# A nanobody against the ATP synthase epsilon chain

The target is the epsilon chain of ATP synthase from Oceanirhabdus seepicola, a small subunit of the enzyme's central stalk.

Target sequence: MMKNFKLRILTNDSNVFEGEVVKLFTEDSDGKFEILANHSSLITMIIPCKTRFQSENGEEKILFISKGILKIHNKEVEILCESSEFKEEIDKDRAKKAKERAEKRLTEKSEDIDIKRAKAALLRAEIRLSISE

Starting nanobody, 123 residues: QVQLVETGGGLVQAGGSLRLSCVASGGLSSLLAVGWFRQAPGKERDFVAGIILSSGTTYYQDSVKGRFTISRDNAKNTVYLQMNSLKPEDTAVYYCKAVYRPSGTGSGISDVWGRGTLVTVSS

Structure prediction before any mutation:
Amino acid sequence: MMKNFKLRILTNDSNVFEGEVVKLFTEDSDGKFEILANHSSLITMIIPCKTRFQSENGEEKILFISKGILKIHNKEVEILCESSEFKEEIDKDRAKKAKERAEKRLTEKSEDIDIKRAKAALLRAEIRLSISE
Amino acid sequence: QVQLVETGGGLVQAGGSLRLSCVASGGLSSLLAVGWFRQAPGKERDFVAGIILSSGTTYYQDSVKGRFTISRDNAKNTVYLQMNSLKPEDTAVYYCKAVYRPSGTGSGISDVWGRGTLVTVSS
Repeated sequence: MMKNFKLRILTNDSNVFEGEVVKLFTEDSDGKFEILANHSSLITMIIPCKTRFQSENGEEKILFISKGILKIHNKEVEILCESSEFKEEIDKDRAKKAKERAEKRLTEKSEDIDIKRAKAALLRAEIRLSISE
Repeated sequence: QVQLVETGGGLVQAGGSLRLSCVASGGLSSLLAVGWFRQAPGKERDFVAGIILSSGTTYYQDSVKGRFTISRDNAKNTVYLQMNSLKPEDTAVYYCKAVYRPSGTGSGISDVWGRGTLVTVSS
């Protein structure tokens, strides 16, 4: 009957989005998945990714979502993440500089913790750049 | 698994030249970055030169700047280190390290070290 559900996307500091949507596409460690109104209850860790959702009027929104927790319960979907930006909010120059910094660190560093941090930074920058195009 | 093989090491007199190669093979979809490092006996492994494969941007340790050149052949998944005006203090085991995207993982990023090749510069 109803084909929409309430979506809330939050960080510690802000309410990024709250509203009715018909579908949500996001990603966890097992892969990409879609959420519709009839989805069963779920709690999962999402990974930094391109996320998109479709509002009731058919408008599609695209955003970056960092690492976080996604919870589905009782026709409500809540995402709590470290950071999130809609496509229009992404600073392309800042993301490009972050990519360059991460790439440099990957060539120069040898310690496992430095490499792990640089890989994560590169991934986040690449996702932001792919969204902004 | 991706493997790296360094070649081109050997014995050379001071003032001479060597060209090291780093060849990546195995299950990779793209090679993102390569760094050369060296380790002299009793010393820590130090960065020498690096290249970002998407942009071609290169970086050098100050002590080798102007003498060493890092370059690539994308068709062969190969990175070179041309070492000119070699000095005895350049004597070390040279290692390459690659940062790459494995085949079939989408956005995953991995890294791997080569086994090293010995460069000896005699007076």

The site comprises two target helices, one running through Glu100 to Glu108 and the other through Ile115 to Ser130, and the loop between them. It mixes charged side chains with hydrophobic ones such as Leu106, Leu122 and Leu123. Numbering is sequential along each chain, with no antibody scheme applied.

All structures here are computed, and every effect on binding is a prediction drawn from them. Each trial is compared with the baseline, the best design up to that point.

## CDR2 and the first helix

Trial 1 changes the binder's Gly50 to Leu and Tyr59 to Phe. With these mutations, the predicted complex is weaker. In the baseline, Gly50 grazes the target's Thr107 and Tyr59 rests against its Lys104. The variant has no reliable pose, so new contacts cannot be read. Leucine may crowd a tight spot, but the loss of the tyrosine hydroxyl could also matter.

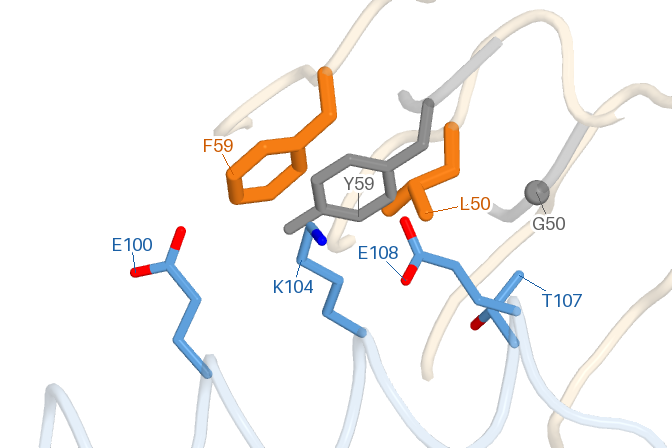
Binder Gly50 to Leu and Tyr59 to Phe, with old side chains in gray, new ones in orange, and target Glu100, Lys104, Thr107 and Glu108 in blue. Each close-up shows one of several predicted models, with close polar atoms joined by dashes; the text counts only contacts that most of the models share.

Trial 2 changes the binder's Ile52 to His and Tyr59 to Glu. What this pair does to predicted binding is reduce it. The original residues lie against the target's Glu103 and Lys104, respectively, and the variant again cannot be placed with confidence. Both replacements are more polar, which may suit the hydrocarbon stems of those target side chains poorly.

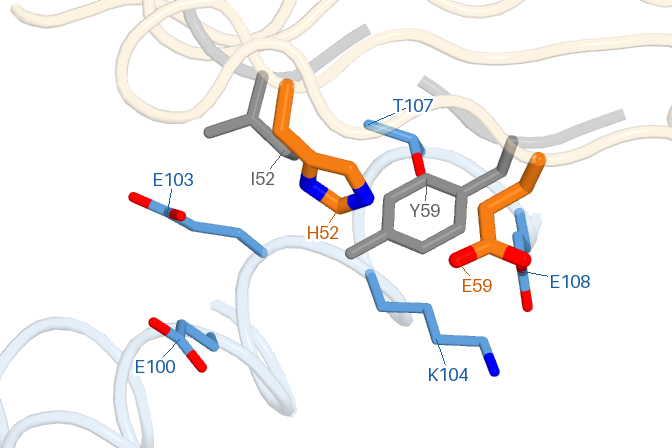
Binder Ile52 to His and Tyr59 to Glu, near target Glu100, Glu103, Lys104 and Glu108.

## CDR3 and the second helix

Trial 3 changes the binder's Ile109 to Tyr. This variant's predicted binding far outperforms the baseline. Isoleucine touches the target's Lys119 and Leu122. Tyrosine keeps both, reaches Leu123 and hydrogen-bonds to Glu126, so its ring and polar tip seem well matched to a hydrophobic patch with an acidic edge. Elsewhere, binder Phe37 and Ile52 gain contacts, while binder Lys97 loses a hydrogen bond to the target's backbone. Tyr109 enters the baseline.

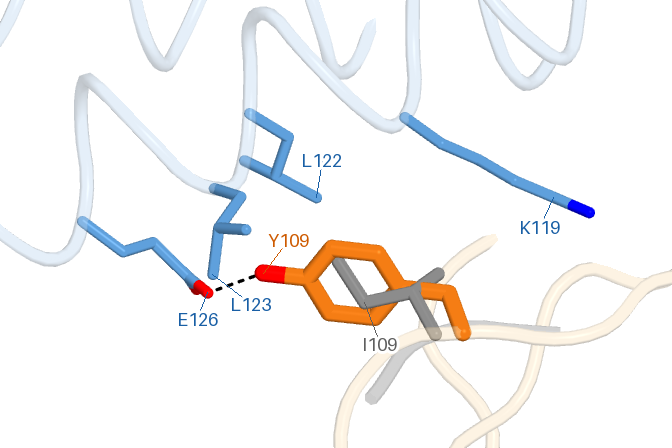
Binder Ile109 to Tyr, with target Lys119, Leu122, Leu123 and Glu126.

Trial 4 changes the binder's Tyr109 to Ser. When serine is introduced, the modeled complex is much weaker. No dependable pose remains to compare with tyrosine's contacts from target Lys119 to Glu126. Serine keeps a hydroxyl but has little reach or nonpolar surface, suggesting that this position needs hydrophobic packing.

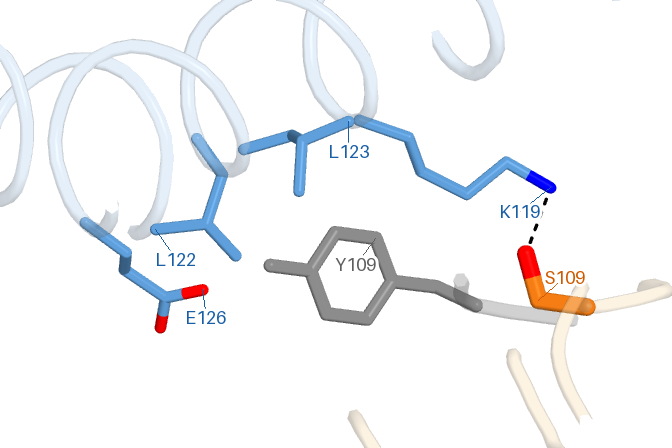
Binder Tyr109 to Ser, beside target Lys119, Leu122, Leu123 and Glu126.

## Contacts across both helices

Trial 5 changes the binder's Leu32 to Ile, Tyr59 to Trp and Asp111 to Leu. Together they improve predicted binding. In CDR1, residue 32 trades a glancing touch on the target's Leu122 for packing against Glu103. In CDR2, the larger tryptophan ring keeps target Lys104, adds Thr107 and Glu108, and hydrogen-bonds to Glu108.

In CDR3, Asp111 forms a salt bridge with the target's Lys119 but also sits near its like-charged Asp112. Leucine gives up both the attraction and the repulsion while keeping contact with target Ile115. Binder Thr57 gains a hydrogen bond to target Glu100, and framework residues Phe37 and Phe47 lose some packing. The credit cannot be divided among the three mutations, and all are carried forward.

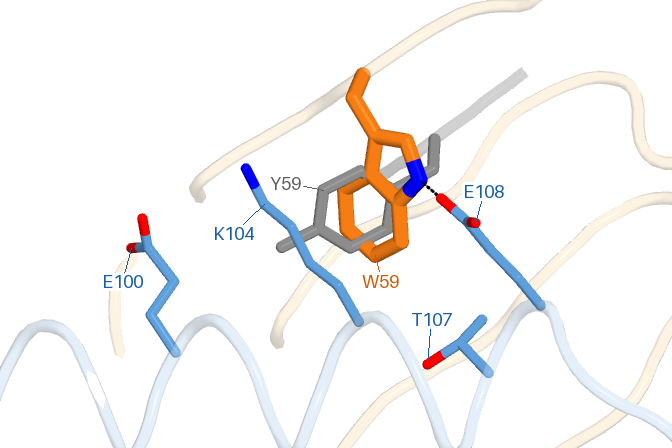
Binder Tyr59 to Trp, with target Glu100, Lys104, Thr107 and Glu108.

## CDR1 opposite the target's Thr107

Trial 6 changes the binder's Gly35 to Thr. The variant's predicted binding falls far short of the baseline. Glycine only brushes the target's Thr107, and with threonine the model finds no convincing pose. There may be no room for a branched side chain here, or the binder may depend on glycine's backbone freedom.

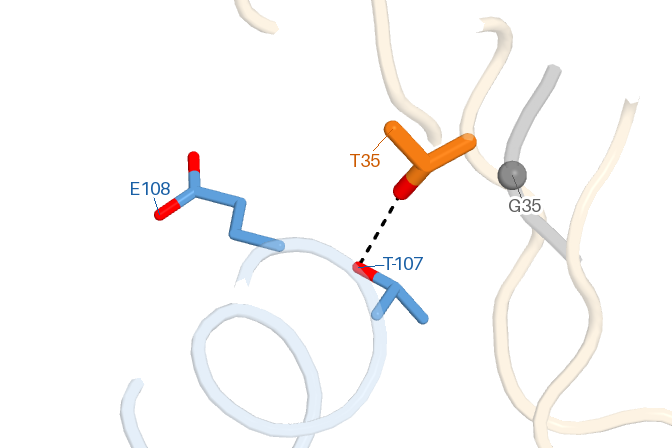
Binder Gly35 to Thr, near target Thr107 and Glu108.

Trial 7 changes the binder's Gly35 to Leu. With leucine in place, the predicted complex is much weaker. The light contact with target Thr107 again gives way to an uncertain pose. Since a polar and a hydrophobic replacement fare alike, size is a likelier problem than polarity.

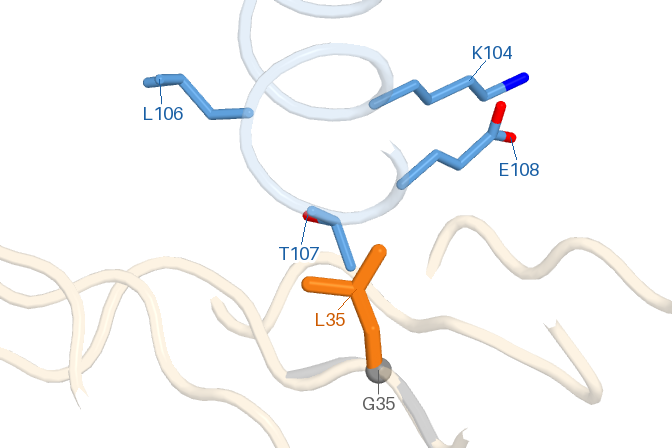
Binder Gly35 to Leu, with the variant laid onto the earlier design's pose beside target Lys104, Leu106, Thr107 and Glu108.

## CDR3 along the second helix

Trial 8 changes the binder's Ser107 to Phe and Tyr109 to Val. The effect on predicted binding is an improvement. Serine has no consistent target contact, whereas phenylalanine lies across the target's Leu123, Glu126, Ile127 and Ser130. Valine retains target Lys119 and Leu122 but gives up tyrosine's contacts with Leu123 and Glu126, along with its hydrogen bonds.

The two residues appear to share the hydrophobic face, covering more of the helix than tyrosine alone. Neither mutation is tested separately, and both join the baseline.

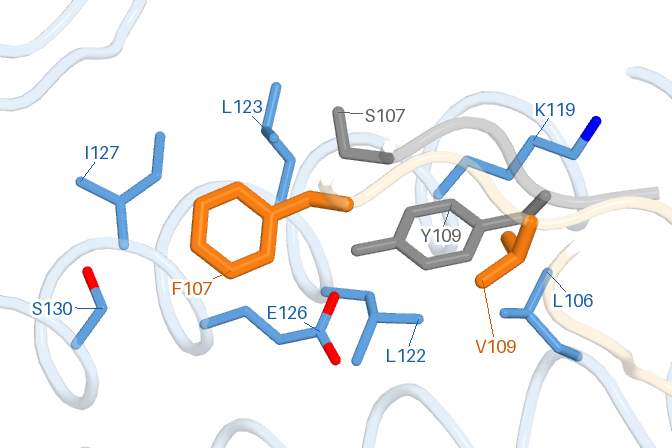
Binder Ser107 to Phe and Tyr109 to Val, along target Lys119, Leu122, Leu123, Glu126, Ile127 and Ser130.

## CDR1 and CDR2 around the target's Glu103

Trial 9 changes the binder's Gly35 to Glu and Ile52 to Ala. This variant is predicted to underperform the baseline by a wide margin. The original residues touch target Thr107 and Glu103, respectively, and the variant yields no trustworthy pose. The result fits crowding at position 35, though shortening Ile52 may also cost packing.

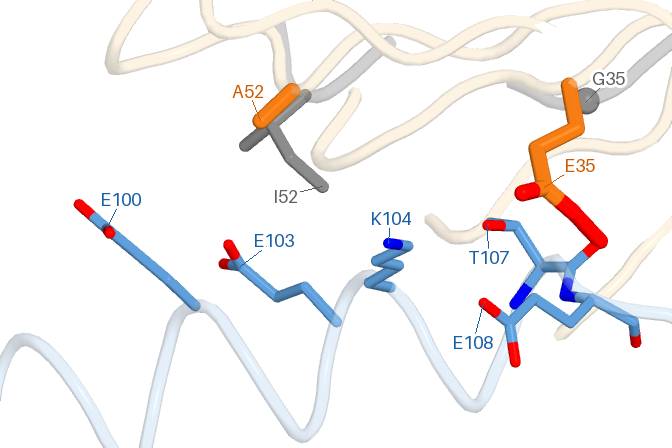
Binder Gly35 to Glu and Ile52 to Ala, near target Glu103, Lys104, Thr107 and Glu108.

Trial 10 changes the binder's Ile32 to Asp. When aspartate is introduced, the computed complex is weaker. Packing against the target's Glu103 is replaced by two negative charges close together, a plausible source of the penalty. Binder Arg101 also comes near the like-charged target Lys99, and binder Lys97 stops packing against target Thr107.

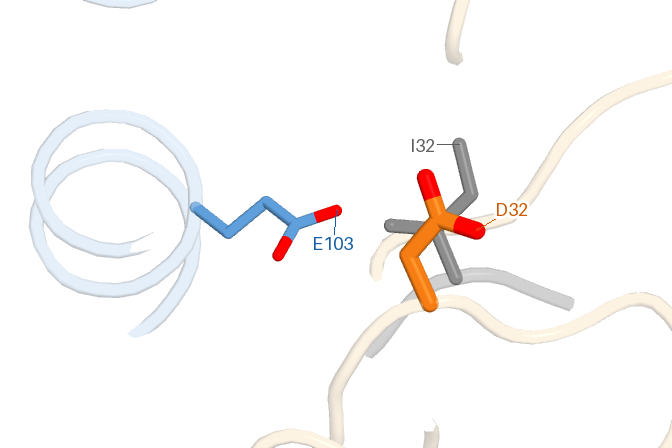
Binder Ile32 to Asp, beside target Glu103.

## The aromatic, aliphatic and charged contacts

Trial 11 changes the binder's Val99 to Ile, Arg101 to Glu and Leu111 to Ile, all in CDR3. What they do to predicted binding is reduce it. Ile99 keeps target Leu106 and adds Thr107, which binder Lys97 no longer packs against, and Ile111 still meets target Ile115. At position 101, a salt bridge with the target's Glu126 becomes a like-charge pairing. That reversal is the most obvious suspect, although it is not isolated.

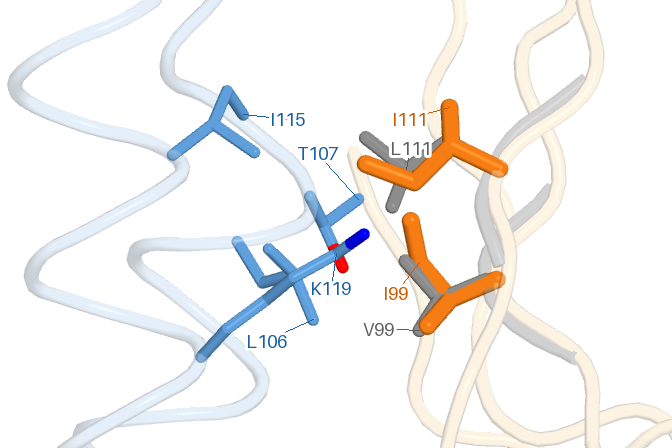
Binder Val99 to Ile and Leu111 to Ile, with target Leu106, Thr107, Ile115 and Lys119.

Trial 12 changes the binder's Trp59 to Tyr, Phe107 to Thr and Leu111 to Phe. The variant's modeled binding is far below the baseline's. Tyr59 holds only the target's Lys104, losing Thr107 and the hydrogen bond to Glu108. Threonine at binder position 107 just skims target Leu123, leaving the rest of the phenylalanine's patch uncovered, while Phe111 keeps target Ile115. Binder Thr57 also loses target Glu100. Reduced coverage of both helices probably contributes, but no single mutation can be blamed.

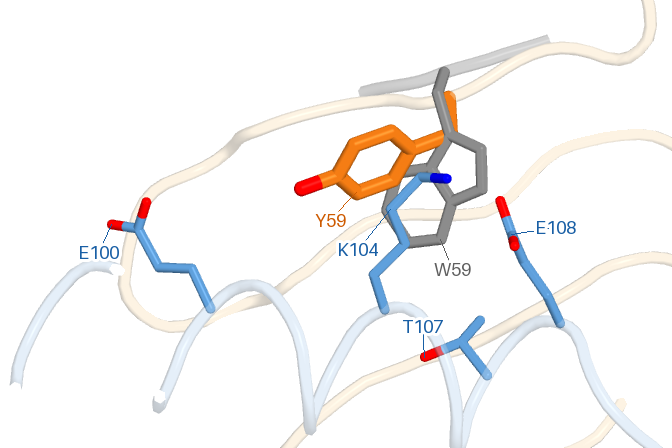
Binder Trp59 to Tyr, with target Glu100, Lys104, Thr107 and Glu108.

Trial 13 changes the binder's Gly35 to Asn and Arg101 to Tyr. With both present, the predicted complex is much weaker. The mutations disturb the close approach to target Thr107 and remove the charge that pairs with target Glu126. The resulting pose is too uncertain to interpret.

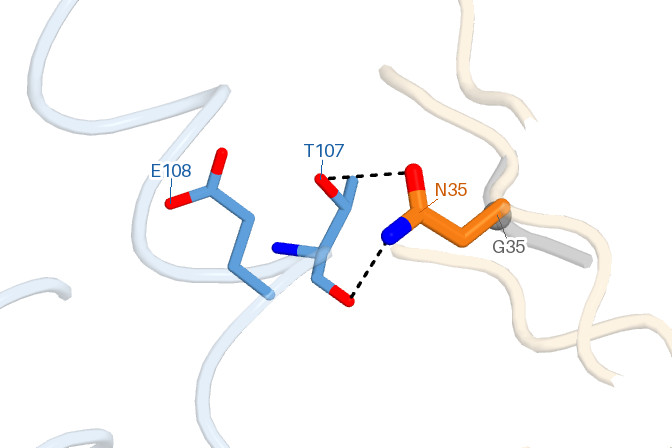
Binder Gly35 to Asn, near target Thr107 and Glu108.

Trial 14 changes the binder's Arg101 to Tyr and Leu111 to Ile. This combination lowers predicted binding. Tyrosine hydrogen-bonds to the target's Glu126 in place of the salt bridge, Ile111 stays on target Ile115, and binder Phe107 loses target Ile127. A neutral partner may serve Glu126 less well, but Ile111 appears in trial 11 too and could share the cost. Because Tyr101 allows a defined pose here, Asn35 is the likelier cause of the uncertainty in trial 13.

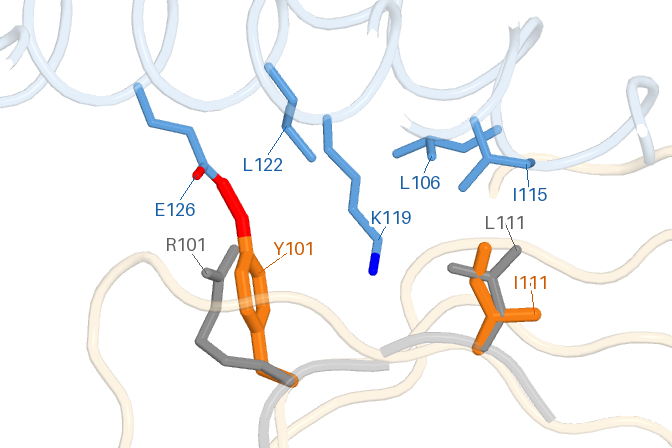
Binder Arg101 to Tyr and Leu111 to Ile, with target Ile115, Lys119, Leu122 and Glu126.

## The first helix and the connecting loop

Trial 15 changes the binder's Ile32 to Phe. Its predicted binding greatly underperforms the baseline. Both side chains lie against the target's Glu103, and binder Val109 even gains a backbone hydrogen bond to target Lys119. The contacts do not explain the drop.

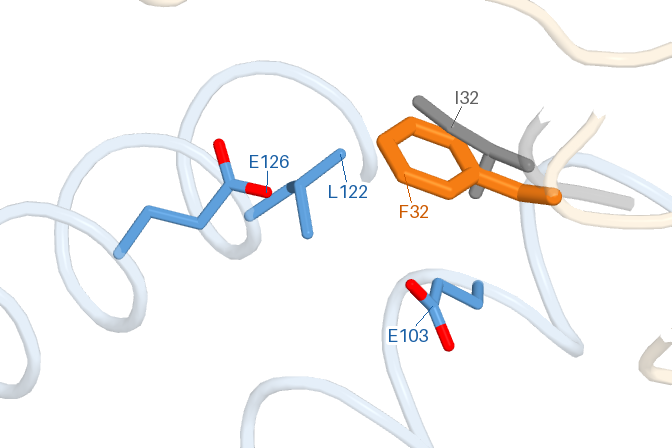
Binder Ile32 to Phe, with target Glu103, Leu122 and Glu126.

Trial 16 changes the binder's Ser55 to Asn and Lys97 to His. When these are introduced, the modeled complex is much weaker. Ser55 hydrogen-bonds to the target's Glu100, whereas asparagine finds no stable partner. Lys97 hydrogen-bonds to the target's backbone at Leu106, Thr107 and Lys109, where the first helix ends.

The variant shifts its pose, putting His97 against target Ile43, and binder Ile52 and Thr57 lose their packing on the helix. Shorter and mostly neutral, histidine probably cannot reproduce lysine's anchoring, although Asn55 may contribute to the shift.

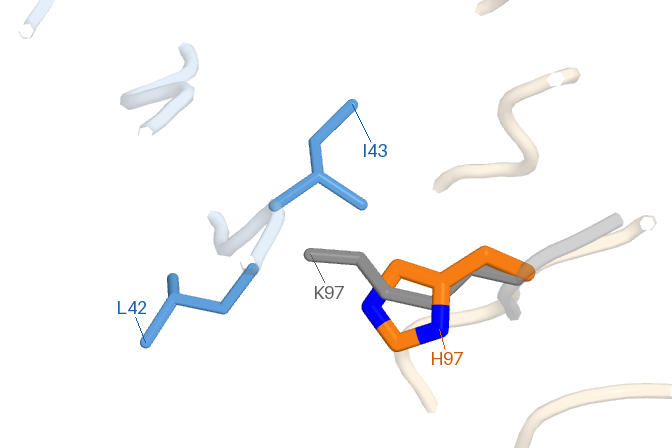
Binder Lys97 to His, with the old binder laid onto the new pose near target Leu42 and Ile43.

## What the target asks of a binder

The best design overall comes from trial 8. Relative to the start, it carries Leu32 to Ile, Tyr59 to Trp, Ser107 to Phe, Ile109 to Val and Asp111 to Leu. It is predicted to bind far better than the starting nanobody, with moderate confidence in the modeled interface.

Final sequence: QVQLVETGGGLVQAGGSLRLSCVASGGLSSLIAVGWFRQAPGKERDFVAGIILSSGTTWYQDSVKGRFTISRDNAKNTVYLQMNSLKPEDTAVYYCKAVYRPSGTGFGVSLVWGRGTLVTVSS

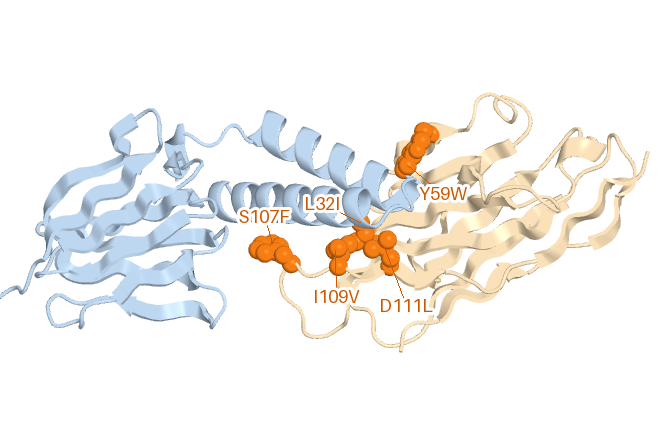
The final complex, with the target in pale blue, the binder in pale orange and side chains that differ from the start as orange spheres.

On the second helix, the predictions favor a row of hydrophobic CDR3 side chains: Phe107 over the target's Leu123 and Ile127, Val109 against its Lys119 and Leu122, and Leu111 on its Ile115. The binder's Arg101 supplies a positive charge for target Glu126.

On the first helix, they favor the binder's large aromatic Trp59 across target Lys104 and Thr107, with a hydrogen bond to Glu108. Aliphatic binder residues Ile32 and Ile52 meet target Glu103, and Val99 meets target Leu106. The hydroxyl-bearing Ser55 and Thr57 of the binder pair with target Glu100, while its long, charged Lys97 holds the backbone at the helix end. Many of these preferences rest on combined mutations or modeled contacts alone.

The clearest things to avoid in the binder, according to the predictions, are replacing Gly35, putting aspartate or phenylalanine at position 32, and reducing position 109 to a small polar residue. Combined mutations also caution against enlarging Gly50, shrinking the rings at 59 and 107, or giving up the positive charges at 97 and 101.